# Redesigning a minibinder for a bacterial MoaD/ThiS family protein

Target, a bacterial MoaD/ThiS family protein: MNIAVEIAFSFKQKMDESYRNLDLPSDATVLEGLHLLADRFPVFRERVFDDTGSIRRNINALINGSNVQFREGLNTVLHAGDRLTVLPPVGGG

Starting minibinder: SEALDFISKIKLSDLQKAILRFLIKSYKTGTKEERKEFFDAVMELAKERGDEDMQKLLEKFSEAVDKAKDKQELLDKFQKAVDSQ

Computed backbone of the complex, before any changes:
């Protein structure tokens, strides 16, 4: 299935524009989408994932403008035509 | 403020509400560097989407917070406004 990707970080300028559309297996989660981006784009891995391979604290994800924090978090399932937006941290909390 | 008045006159999309909630949080719990990075990121996102209402909201929010005598009171008013949508 195909999803649209928006990355609201300046480091996206170092990424090939192919990041804007992502092909994922059926029933893929947000976290699996983030891992595929990290596998394809080293700068995304460096800025979004820590040295243990875990996502950095307070990285924010939206599906079609809806914060996944109020759903299944990073385990929220993506569907064809979804728009995934990745946003920087806003502080601890 | 002009930002609060603007919110009362338009119906915010889900994205616009999420962004405003994040902005409020960034002023309550973020560092100065985190607030600037987040603001610049969402302004660029608004421009990429051609979302003029979001651009105006972001500008008016920033101006209002910069001028506020009581920033916490203003942030609470913003929270109430977004929650009432």
């Amino acid at each position: 299935m195909n999803i649209a990707v928006e990355i609201a970080f300046s480091f996206k300028q170092k990424m090939d524009e192919s990041y804007r559309n992502l092909d994922l297996p059926s029933d893929a989660t947000v976290l699996e989408g983030l891992h595929l981006l990290a596998d394809r784009f080293p700068v995304f891995r460096e800025r979004v994932f820590d040295d243990t391979g875990s996502i950095r604290r307070n990285i924010n994800a939206l599906i079609n403008g809806s914060n996944v924090q109020f759903r299944e978090g990073l385990n929220t399932v993506l569907h064809a035509g979804d728009r995934l937006t990745v946003l920087p941290p806003v502080g601890g909390g | 403020s002009e930002a609060l008045d603007f919110i009362s006159k338009i119906k915010l999309s889900d994205l616009q509400k999420a962004i405003l909630r994040f902005l409020i949080k960034s002023y309550k719990t973020g560092t100065k560097e985190e607030r600037k990075e987040f603001f610049d990121a969402v302004m660029e996102l608004a421009k990429e989407r051609g979302d003029e209402d979001m651009q105006k909201l972001l500008e008016k929010f920033s101006e209002a917070v910069d001028k506020a005598k009581d920033k916490q009171e203003l942030l609470d008013k913003f929270q109430k406004a977004v929650d009432s949508q």

All structures here are computed, and the binding outcomes are predictions drawn from them rather than measurements.

## Trial 1: Phe38Ile

Our calculations indicate that Phe38Ile strongly disfavors complex formation. In the binder's third helix, Phe38 rests against the target's Pro88 and Val90, while isoleucine reaches only Val90. Nearby packing also shifts, with the binder's Ala41 leaving Pro88. A shorter, branched side chain probably cannot cover this nonpolar loop as the ring does.

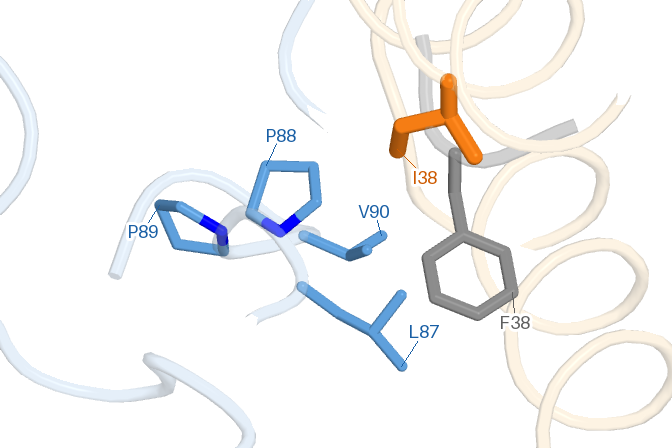
Phe38Ile beside target Leu87, Pro88, Pro89 and Val90, with the old side chain in gray, the new one in orange and the target's residues in blue. In every panel, a dashed line is a polar contact in that particular model; only those that persist from model to model count as bonds in the text.

## Trial 2: Glu37Tyr

With Glu37Tyr, the binder's predicted affinity falls sharply. Glu37 forms a salt bridge with the target's Arg47 and leans on Pro88. Tyrosine keeps the Pro88 contact and adds a hydrogen bond to the backbone of target Ser10, but it gives up the charge pairing, and the binder's Ala41 again slips off Pro88. The new bond seems a poor trade.

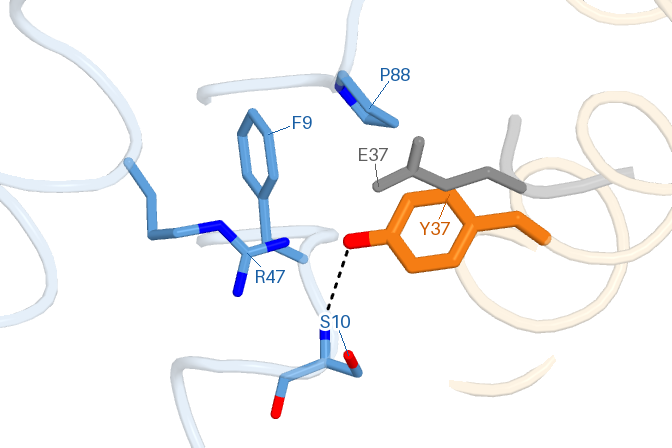
Glu37Tyr with target Phe9, Ser10, Arg47 and Pro88.

## Trial 3: Leu15Met

One would expect the Leu15Met variant to bind about as tightly as the incumbent, which is still the starting design. Leu15, in the binder's second helix, lies against target Gly65, and the more flexible methionine also reaches Leu62 and Thr85. The extra packing brings no clear benefit, so leucine stays.

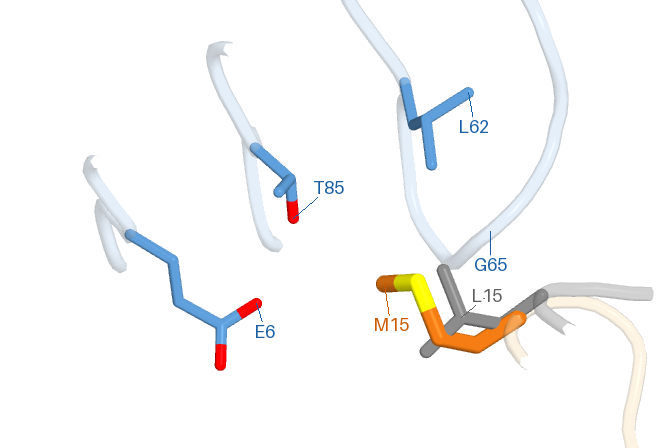
Leu15Met with target Glu6, Leu62, Gly65 and Thr85.

## Trial 4: Ala41Lys

The Ala41Lys variant has a far lower computed affinity than the incumbent. The small Ala41 fits against the target's Ala8 and Pro88, whereas lysine keeps only Pro88. A long, charged side chain is probably hard to accommodate where the third helix passes so close to nonpolar residues.

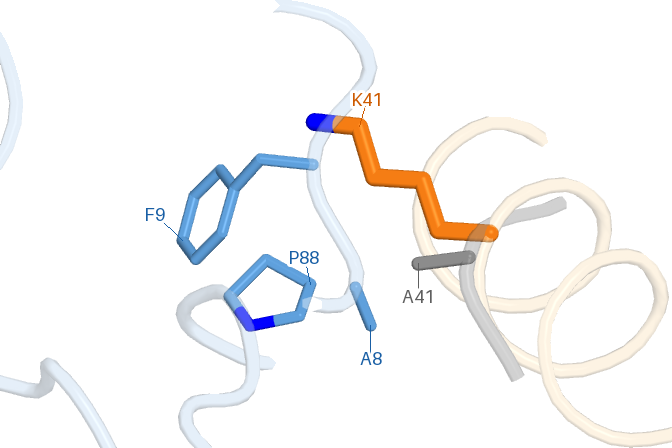
Ala41Lys with target Ala8, Phe9 and Pro88.

## Trial 5: Phe22Leu

Should Phe22Leu be adopted, the models predict that the target will be held more tightly. Phe22, in the second helix, touches target Asn60, Leu62, Leu87 and Val90. Leucine retains only Asn60 and Val90, but the binder's Thr29 gains a hydrogen bond to the Val90 backbone. A smaller hydrophobic residue may let the helix settle more comfortably. This variant becomes the incumbent.

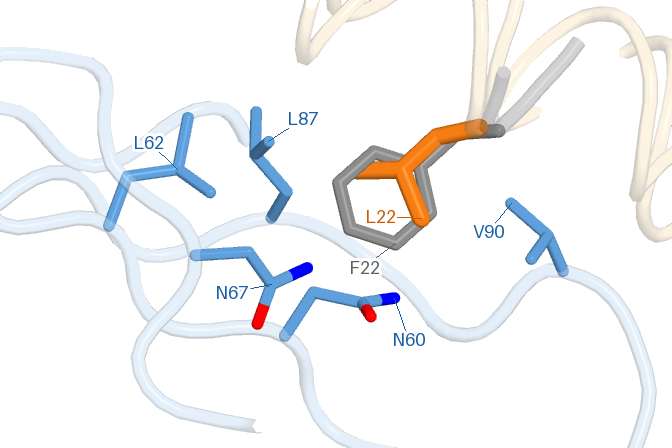
Phe22Leu with target Asn60, Leu62, Asn67, Leu87 and Val90.

## Trial 6: Leu22Asp

The calculations have Leu22Asp weighing heavily against complex formation. Aspartate stays on the target's Val90 but loses Asn60. The disturbance spreads, as the binder's Glu37 leaves Pro88 and its Phe38 leaves Leu87. Set beside phenylalanine and leucine, this suggests that the site favors moderate size but needs a nonpolar side chain.

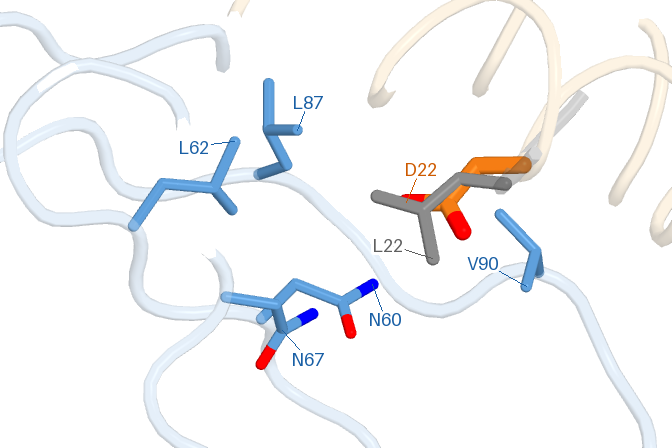
Leu22Asp with target Asn60, Leu62, Asn67, Leu87 and Val90.

## Trial 7: Glu44Gln

When Glu44Gln is introduced, modelled affinity holds steady. The binder's Glu44 forms a salt bridge with target Lys12, which the neutral glutamine only grazes. That pairing appears dispensable, perhaps because the binder's Glu48 also engages Lys12. The incumbent keeps its glutamate.

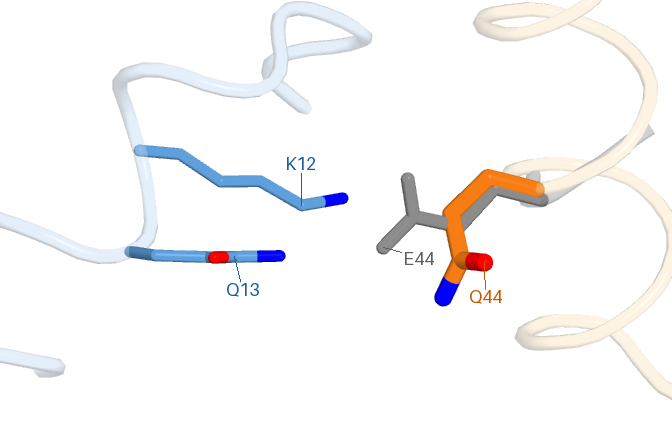
Glu44Gln with target Lys12 and Gln13.

## Trial 8: Lys25Glu

The Lys25Glu variant is expected to bind about as well as the incumbent. Both side chains lie against the target's Val90, so the contact probably depends on their carbon stems more than their charges. The hydrogen bond from binder Thr29 to Val90 disappears at no evident cost. The substitution is not kept.

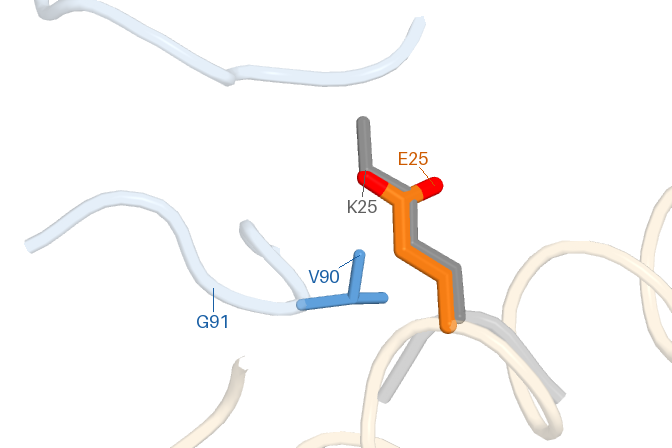
Lys25Glu with target Val90 and Gly91.

## Trial 9: Ala41Gly

For Ala41Gly, predicted affinity is higher than the incumbent's. Alanine packs against target Ala8 and Pro88, while glycine merely brushes Ala8. Elsewhere, the binder's Leu22 loses Val90 and its Glu48 gains a salt bridge to target Arg20. That bridge also appears with Phe38Ile and Glu37Tyr, so it is no guarantee of improvement.

Glycine usually destabilizes a helix, but together with the lysine result this suggests that space is tight here and that removing the methyl group eases the fit. Phe22Leu/Ala41Gly is the new incumbent.

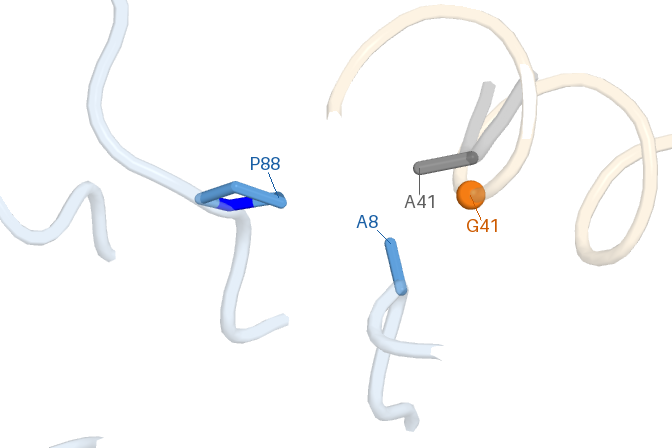
Ala41Gly with target Ala8 and Pro88.

## Trial 10: Glu48Arg

Under Glu48Arg, the target is predicted to be held more weakly. The binder's Glu48 pairs with both Lys12 and Arg20 on the target. Arginine gives up those salt bridges for one with Glu17, and it brings its own positive charge up against Arg20. This basic patch appears to prefer an acidic partner.

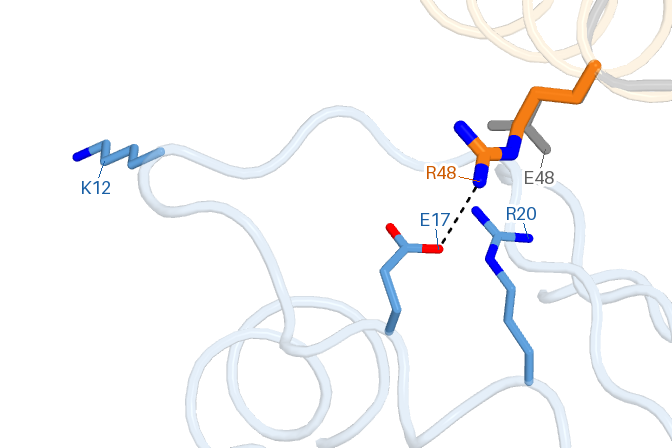
Glu48Arg with target Lys12, Glu17 and Arg20.

## Trial 11: Lys25Gln

Lys25Gln is computed to be neutral toward complex formation. Glutamine rests on the target's Val90 just as lysine does, and the binder's Leu22 regains its own contact with that valine. Positive, negative and neutral side chains all seem to serve at position 25, and lysine remains.

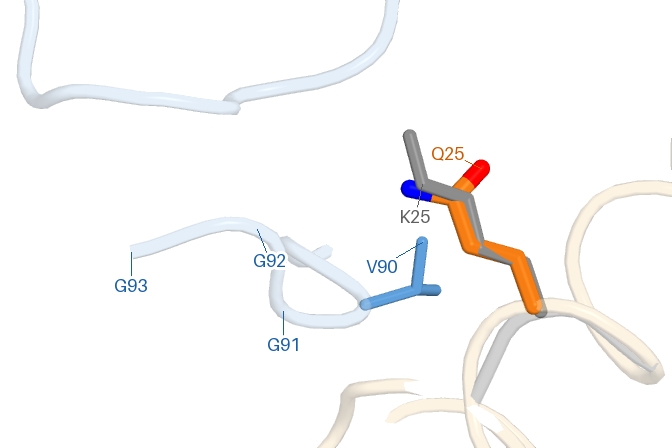
Lys25Gln with target Val90, Gly91, Gly92 and Gly93.

## Trial 12: Leu45Phe

With Leu45Phe in place, predicted affinity falls. The binder's Leu45 lies against Glu6 on a target strand. Phenylalanine keeps that contact and adds Ala8, while the binder's Glu44 gains a hydrogen bond to target Ser10. These contacts do not explain the decline, though a rigid ring may be too bulky for the spot.

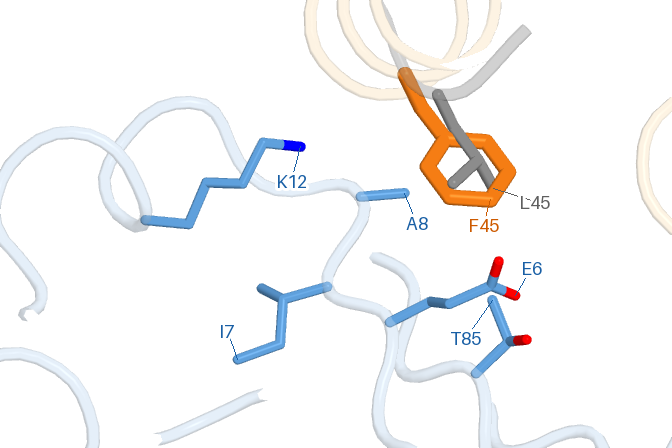
Leu45Phe with target Glu6, Ile7, Ala8, Lys12 and Thr85.

## Trial 13: Ser26Gly

One would expect Ser26Gly to leave binding much as it is in the incumbent. Ser26 packs against target Val90, while glycine only skims Val90 and Gly91. The binder's neighboring residues adjust, with Lys25 moving to Gly91, Thr29 bonding to the Gly92 backbone and Glu34 meeting Val90. The target's glycine-rich tail seems able to settle in more than one way. Serine stays.

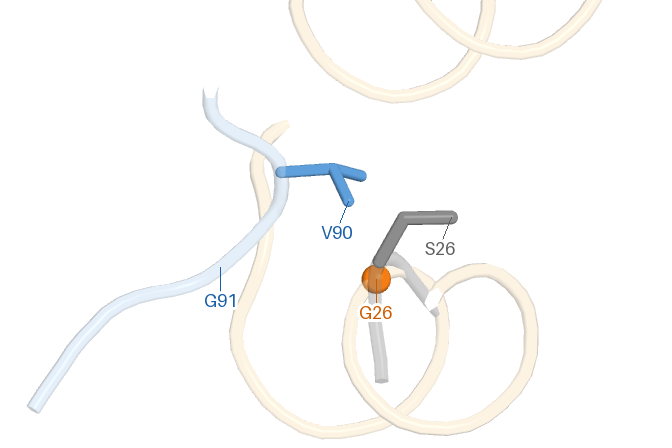
Ser26Gly with target Val90 and Gly91.

## Trial 14: Asp14Asn

The Asp14Asn variant roughly matches the incumbent in computed affinity. The two side chains have similar shapes, and both sit against Gly65 in a target loop. Aspartate makes no salt bridge to the target here, so its charge probably matters little. The incumbent is unchanged.

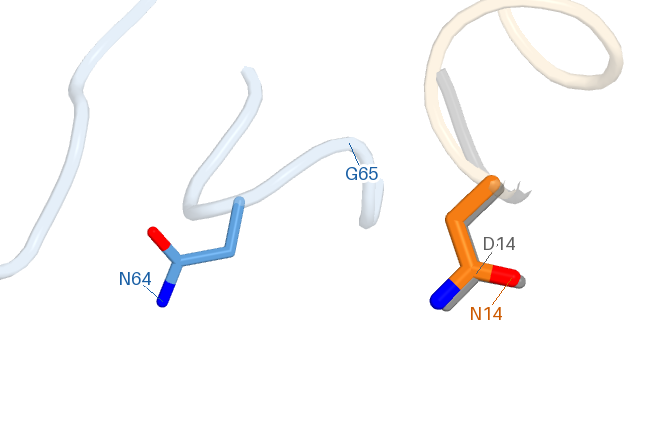
Asp14Asn with target Asn64 and Gly65.

## Trial 15: Glu34Gln

Should Glu34Gln be adopted, the predicted hold on the target stays about the same. Either side chain makes only glancing contact with target Pro89, Val90 and Gly91, none of which is charged. The binder's Leu22 returns to Val90, again without clear benefit, and the substitution is not carried forward.

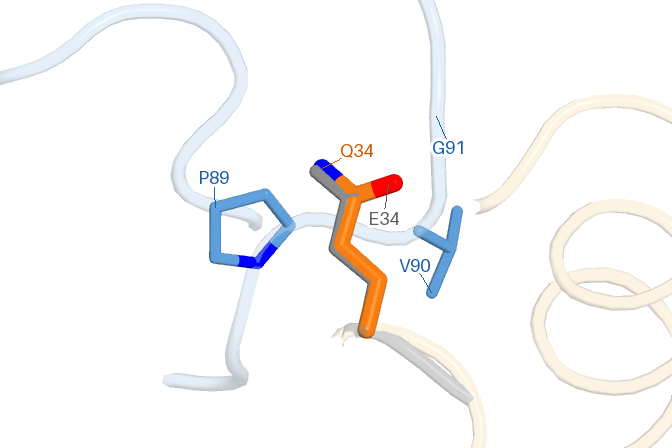
Glu34Gln with target Pro89, Val90 and Gly91.

## Trial 16: Thr29Asn

Our calculations indicate that Thr29Asn has little effect on complex formation. Thr29 forms a hydrogen bond with the backbone of target Val90, whereas asparagine only brushes Val90 and Gly91. As with Lys25Glu, the bond appears expendable, so it is unlikely to account alone for the gain from Phe22Leu. Threonine is retained.

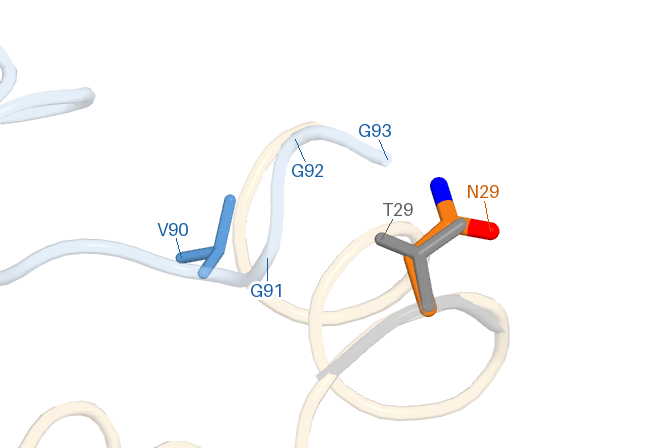
Thr29Asn with target Val90, Gly91, Gly92 and Gly93.

## The final design

The best design overall is Phe22Leu/Ala41Gly. It is predicted to bind far better than the starting minibinder, and its interface is modelled with confidence.

Final sequence: SEALDFISKIKLSDLQKAILRLLIKSYKTGTKEERKEFFDGVMELAKERGDEDMQKLLEKFSEAVDKAKDKQELLDKFQKAVDSQ

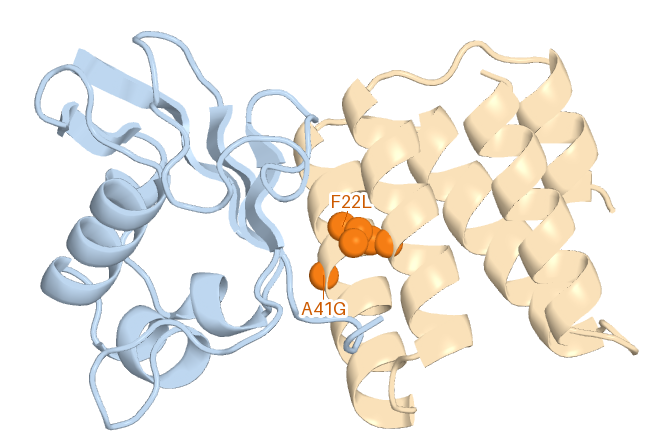
The whole final complex, with the target in pale blue, the binder in pale orange and the side chains that differ from the start as orange spheres.

## What this target wants from a binder

The predictions favor two helices fitted closely against the target's nonpolar surface around Leu62 and the stretch from Leu87 to Val90. On the binder, position 22 does best with a medium-sized hydrophobic residue, and position 38 prefers its aromatic ring to isoleucine. Position 41 favors as little side chain as possible, and position 45 prefers leucine to phenylalanine.

Around that core, the models favor acidic binder residues facing the target's basic ones: Glu37 opposite Arg47, and Glu48 opposite Lys12 and Arg20. Binder positions 14, 15, 25, 26, 29, 34 and 44 tolerate the substitutions tried, with no clear predicted gain.

The changes to avoid, on these predictions, are a charge at 22, a long charged side chain at 41, extra bulk at 45 and the loss of the acids at 37 and 48. Added contacts are a poor guide for this target, since both retained substitutions make a side chain smaller and reduce what it touches.